Student: The target is a bacterial Nudix hydrolase domain-containing protein, with this sequence: MKDAHTGKERTNYESAPYVGTAIIHKGLILLAKRILVCPKTGEKVKFGGYWSIFCGAVEENESHYLAAHREVLEETGFNLDKSRFEHIGRIRDIRIYIYELDEIMFPELDYEHTESGWFKIEDMHVSPSPVDQEIAKKIQLYCAGVI

The starting minibinder has 94 residues: MTEKEKKLKEKLEKLDEELKDVIKEARKVEEYLEDEELLDQAFDVRDDVFKLIHGLEKGEVSEEEVEEFLKDPEPKEILKKLKEAVKKAKKEKQ

This is the structural model for those sequences.
């Protein structure tokens, strides 16, 4: 099916191999700044130094909900309630979840991120990649009740 | 907005409301859906509908573009398939 606005062909992705979780509290979103260079491979991280939500690949024999929970636990230390992850759609090959915390929490980041912060959702700033921009827009629209 | 544009917007809003309702039910039984891709496809249709509604309001989308979208059977086929999948999934959950 073509994207009705751009006219570009919408690809029929197989099962989305990636998940991303937006952690929010009221009108705020938790973002983390990606490292610049991976210490394990020595390679530059794509869009390193930019703020992002918590993303990762779905592993073999792992449901998307389990992957989202695992990635959040690994990257923030938050052991969140799996039943409260809300599936809000996808951008390209990334399934997007939202999780609303009952209170502000501060993560214990893993090696993949250098710092975290709580930002106003309407003011969130992510990498210039089209994928990250589309994800941010979907989150903003969903949280505003537009979609 | 012209009268024709208002009617087209109403058709898009009706489709969106149906999608929203079915998606809400589908999320309740998501782990029992045989085809998880179907739910993502329904979300994709909502994204398309949103772009068309706001594009009409801003004068950035033509009436012909909206008409072409509404003639495409795929959005309604996705909606129908998701409704059927939800019914089946509710039986398996119980």

Where does it sit?

Tutor: Across the target strand running from Glu86 to Arg90, flanked by target Tyr65, Arg95 and the C-terminal tail. All structures and binding effects here come from computation rather than measurement.

Student: In binder helix 2, Glu37 and Asp44 form salt bridges with target Arg90, and Asp44 also touches target Arg10. What's the likely effect of Glu37Asp with Asp44Pro?

Tutor: Likely a large loss in binding. No reliable pose emerges. Proline may disrupt the helix, though the mutations aren't tested separately.

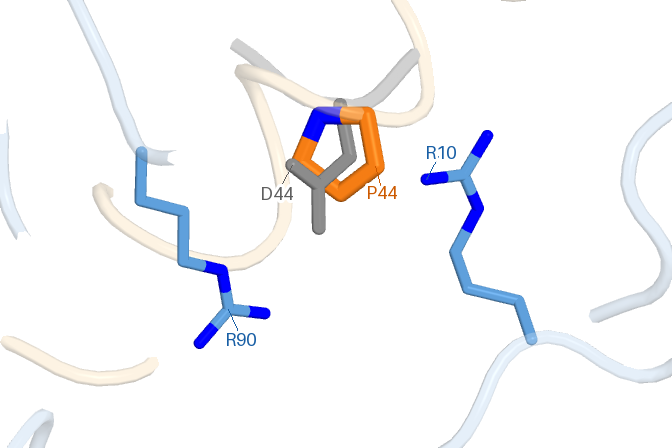
Asp44Pro near target Arg10 and Arg90, with the old side chain gray, the new one orange and target residues blue. Only one of the repeated predictions is pictured each time, with dashes for its possible hydrogen bonds; the description keeps to bonds found in a majority of the models.

Student: Binder Leu39 touches target His87, and Phe43 lies along target His87, Ile88 and Gly89. Is the Leu39Phe, Phe43Val mutant worse at binding than the parent?

Tutor: Yes, it's predicted to be far worse, with no dependable placement. Phenylalanine might crowd the strand, while valine covers less of it and suits helices poorly.

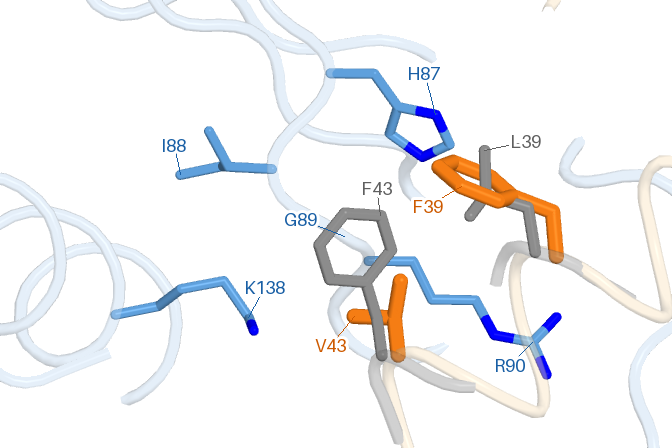
Leu39Phe and Phe43Val beside target His87, Ile88 and Gly89.

Student: Binder Glu30 hydrogen-bonds to target Tyr65 and His87 and pairs with target Arg95. Binder Glu37 and Lys51 pair with target Arg90 and Asp3, respectively. Could Glu30Lys, Glu37Ala and Lys51Met weaken the interaction?

Tutor: Yes, they likely weaken it greatly, leaving the pose uncertain. Removing acids and adding lysine near the target's arginines probably spoils the charge match.

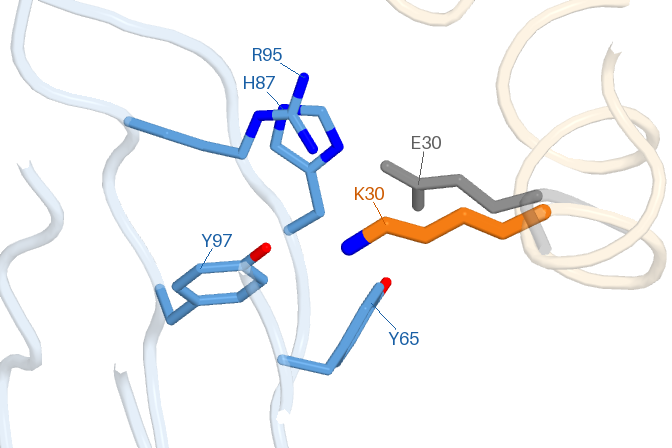
Glu30Lys among target Tyr65, His87, Arg95 and Tyr97.

Student: In helix 1, binder Arg27 pairs with target Glu86 and hydrogen-bonds to the target His87 backbone. What's the likely effect of Arg27Asn, together with Glu30Leu at that acid beside target Tyr65?

Tutor: Likely a gain in binding, and this becomes the parent. Asn27 keeps the backbone bond, while Leu30 nestles against target Tyr65, His87 and Tyr97. Those rings plausibly favor a hydrophobic neighbor, though either mutation could be responsible. Binder Glu31 and Glu36 also gain contact with target Tyr65.

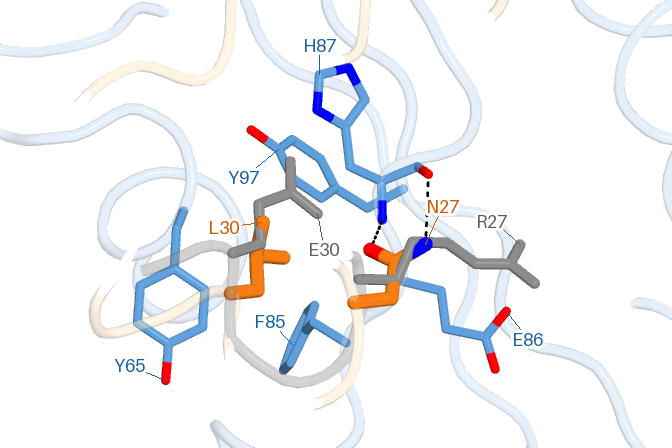
Arg27Asn and Glu30Leu with target Tyr65, Glu86, His87 and Tyr97.

Student: Binder Phe43 now touches target Ile88, Gly89 and Tyr142. Binder Arg46 bonds to the target Ile147 backbone, and Asp47 grazes target Lys138. Is the Phe43Met, Arg46Tyr, Asp47Phe mutant worse than the parent?

Tutor: Yes, much worse in the prediction. Met43 still meets the strand, Tyr46 bonds to the target Val146 backbone, and Phe47 touches target Lys138, Leu141 and Val146. These contacts don't explain the loss.

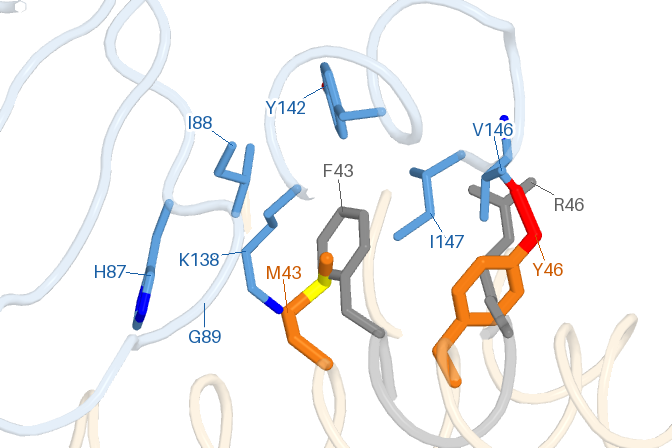
Phe43Met and Arg46Tyr near target Ile88, Gly89, Val146 and Ile147.

Student: Could Phe43His alone, replacing the ring over target Ile88 and Gly89, weaken the interaction?

Tutor: Yes, it likely does. His43 adds hydrogen bonds to target His87 and the backbone of target His87 and Ile88. In this parent, they may not repay the cost of burying a polar ring.

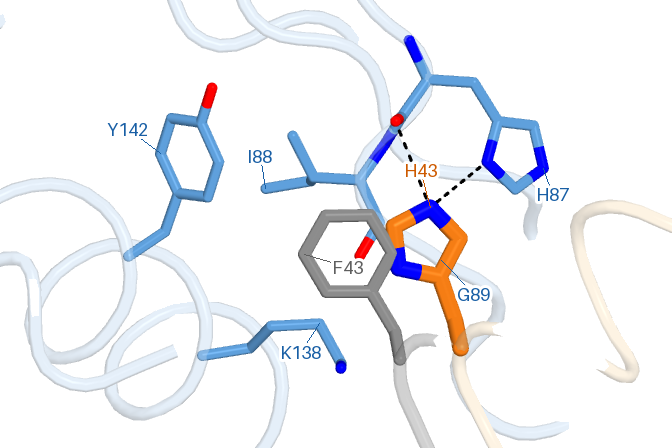
Phe43His against target His87, Ile88 and Gly89.

Student: Binder Leu39 rests on target His87, while Glu92 in binder helix 4 has no lasting contact. What's the likely effect of Leu39Met with Glu92Lys?

Tutor: Likely no real change, so the parent stays. Met39 seems to fill the same hydrophobic role, and Lys92 remains off the interface.

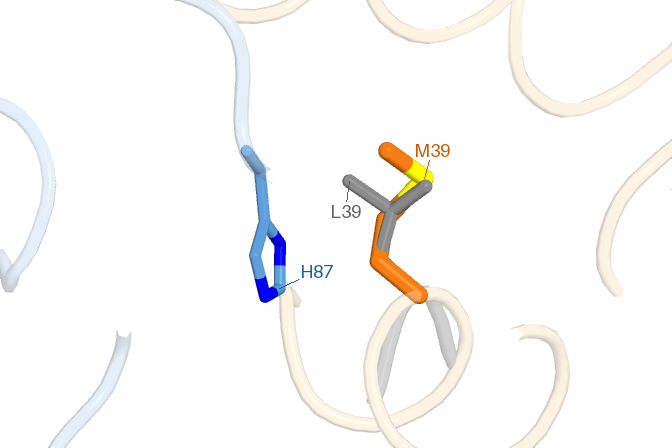
Leu39Met beside target His87.

Student: Binder Asp44 has no stable partner in this parent. Is the Asp44Arg mutant worse at binding?

Tutor: Yes, it's predicted to be worse. Arg44 hydrogen-bonds to target Tyr13, but binder Asp40 loses its packing against target Arg95, possibly a poor trade.

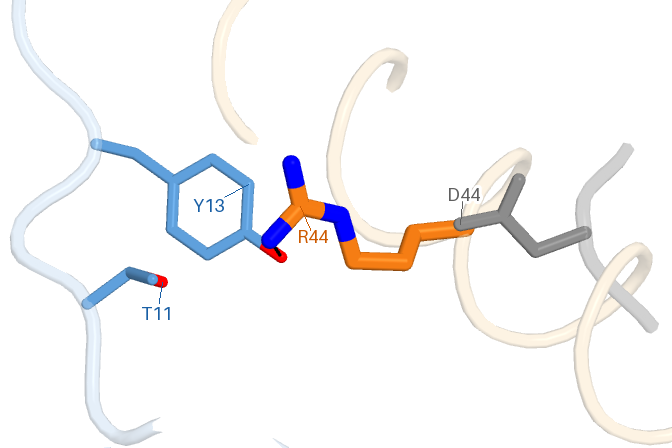
Asp44Arg near target Thr11 and Tyr13.

Student: Binder Glu37 sits near the like-charged target Glu14. Binder Asp40 bonds to target His87 and forms a salt bridge with target Arg95. Could Glu37Lys with Asp40Thr weaken the interaction?

Tutor: Yes, likely by a lot. Lys37 only brushes the target. Thr40 hydrogen-bonds to target Arg95, but lacks the aspartate's salt bridge and histidine bond. This arginine-rich patch probably prefers an acid.

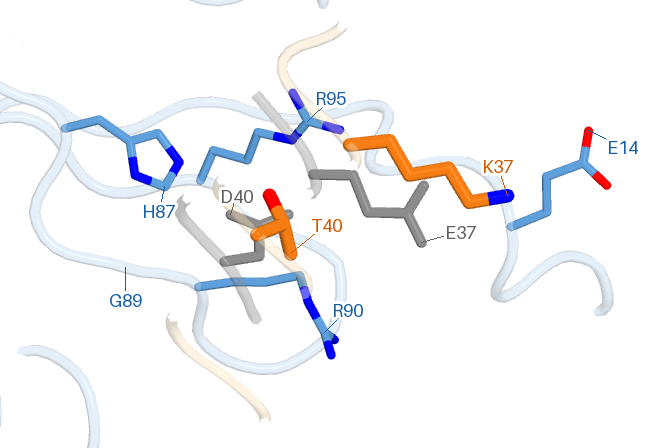
Glu37Lys and Asp40Thr with target Glu14, His87, Arg90 and Arg95.

Student: What's the likely effect of Glu37His alone, removing that acid near target Glu14?

Tutor: Likely a large loss. His37 reaches target Tyr13 and Arg95, while binder Leu30 loses contact with target Tyr65 and His87. The new contacts may pull the binder out of position.

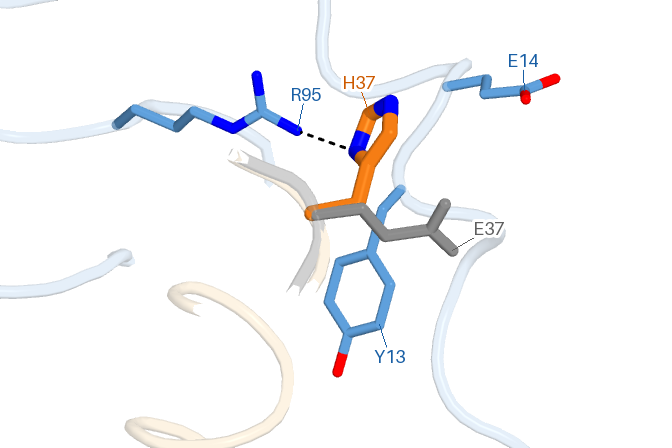
Glu37His among target Tyr13, Glu14 and Arg95.

Student: Binder Asn27 touches target Glu86, the binder's loop residue Glu36 hydrogen-bonds to target Tyr65, His87 and Tyr97, and binder Phe50 meets target Val146. Is the Asn27Tyr, Glu36Asp, Phe50Tyr mutant worse than the parent?

Tutor: Yes, it's modelled as far worse, without a trustworthy pose. Aspartate may be too short for the loop's hydrogen bonds, though either tyrosine could also interfere.

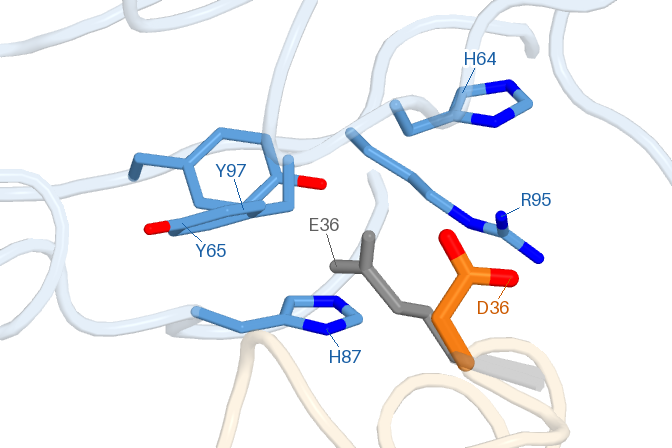
Glu36Asp near target Tyr65, His87, Arg95 and Tyr97.

Student: Binder Glu37 lies near target Glu14, Phe43 covers the target strand, and Arg46 holds target Ile147. Could Glu37His, Phe43His and Arg46Val together weaken the interaction?

Tutor: Unlikely; they're expected to strengthen it, and this becomes the parent. His43 again bonds to the strand, while His37 only skims target Arg95. Val46 touches target Ile147, as binder Lys20 now does. Each histidine alone is unfavorable, so the smaller valine may let them settle differently, but it is never tested alone.

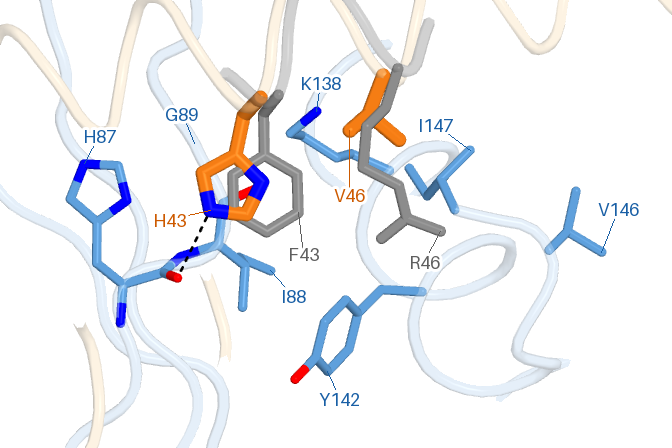
Phe43His and Arg46Val with target His87, Ile88, Gly89 and Ile147.

Student: Binder Asp44 now forms a salt bridge with target Arg10. What's the likely effect of Asp44Arg here?

Tutor: Likely a gain, and it is carried forward. Arg44 has no persistent partner, and binder Leu30 loses contact with target His87, so the contacts offer no explanation. The same mutation has opposite predicted effects in different parents.

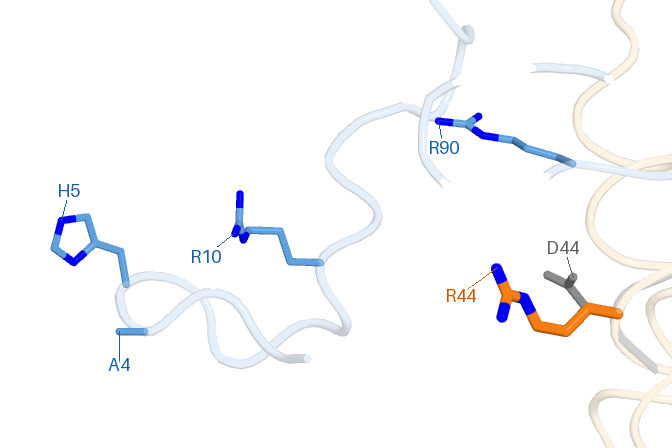
Asp44Arg near target Ala4, His5, Arg10 and Arg90.

Student: Neither binder Glu10 nor Lys51 holds the target steadily. Is the Glu10Lys, Lys51Leu mutant worse than the parent?

Tutor: Yes, it's predicted to be much worse. Lys10 finds no partner, while Leu51 meets target Ala4 and His5. Binder Glu36 loses contacts with target Tyr65 and His87, and binder Asp40 stops packing against target Arg95, suggesting a peripheral gain at the center's expense.

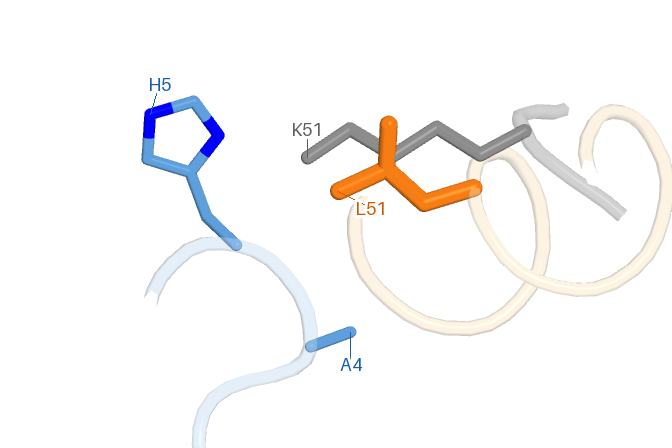
Lys51Leu beside target Ala4 and His5.

Student: Binder Asp47 pairs with target Lys138, and binder His54 has no regular contact. Could Asp47Tyr with His54Glu weaken the interaction?

Tutor: Unlikely; predicted binding stays similar, and the parent is kept. Tyr47 lightly touches target Leu141 and Ile147, while binder Glu54 stays free. The salt bridge may be dispensable, or offset by binder Leu30 regaining target His87.

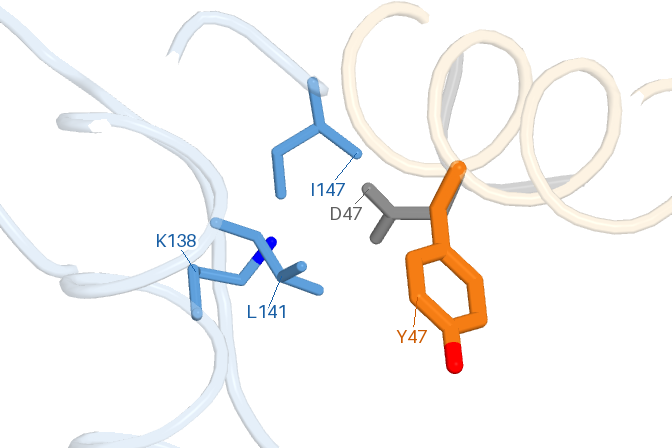
Asp47Tyr near target Lys138, Leu141 and Ile147.

Student: Which design comes out best overall?

Tutor: The one carrying Arg27Asn, Glu30Leu, Glu37His, Phe43His, Asp44Arg and Arg46Val, predicted to bind far better than the start: MTEKEKKLKEKLEKLDEELKDVIKEANKVLEYLEDEHLLDQAHRVVDDVFKLIHGLEKGEVSEEEVEEFLKDPEPKEILKKLKEAVKKAKKEKQ

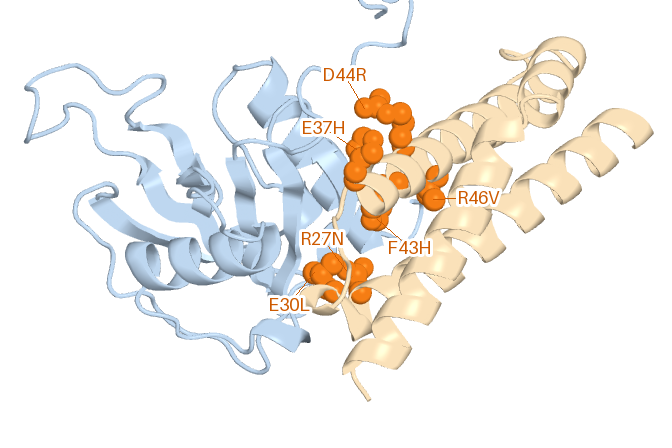
The final complex, with the target pale blue, the binder pale orange and the changed side chains as orange spheres.

Student: So what does this target want from a binder?

Tutor: The predictions favor hydrogen bonds to the target strand's backbone from binder Asn27 and His43, the latter only alongside His37 and Val46. They favor acids at binder positions 36 and 40, facing target His87 and Arg95. Hydrophobic side chains surround these: Leu30 on the target's tyrosines, leucine or methionine at 39 on target His87, and Val46 and Phe50 on the target's tail.

They disfavor mutants that put proline in helix 2, shrink position 43 to valine, or replace acids with lysine near the target's arginines. New peripheral contacts that disturb binder Glu36 or Asp40 also tend to fare poorly. Choices at binder positions 37, 43 and 44 depend on their neighbors and are best judged in combination.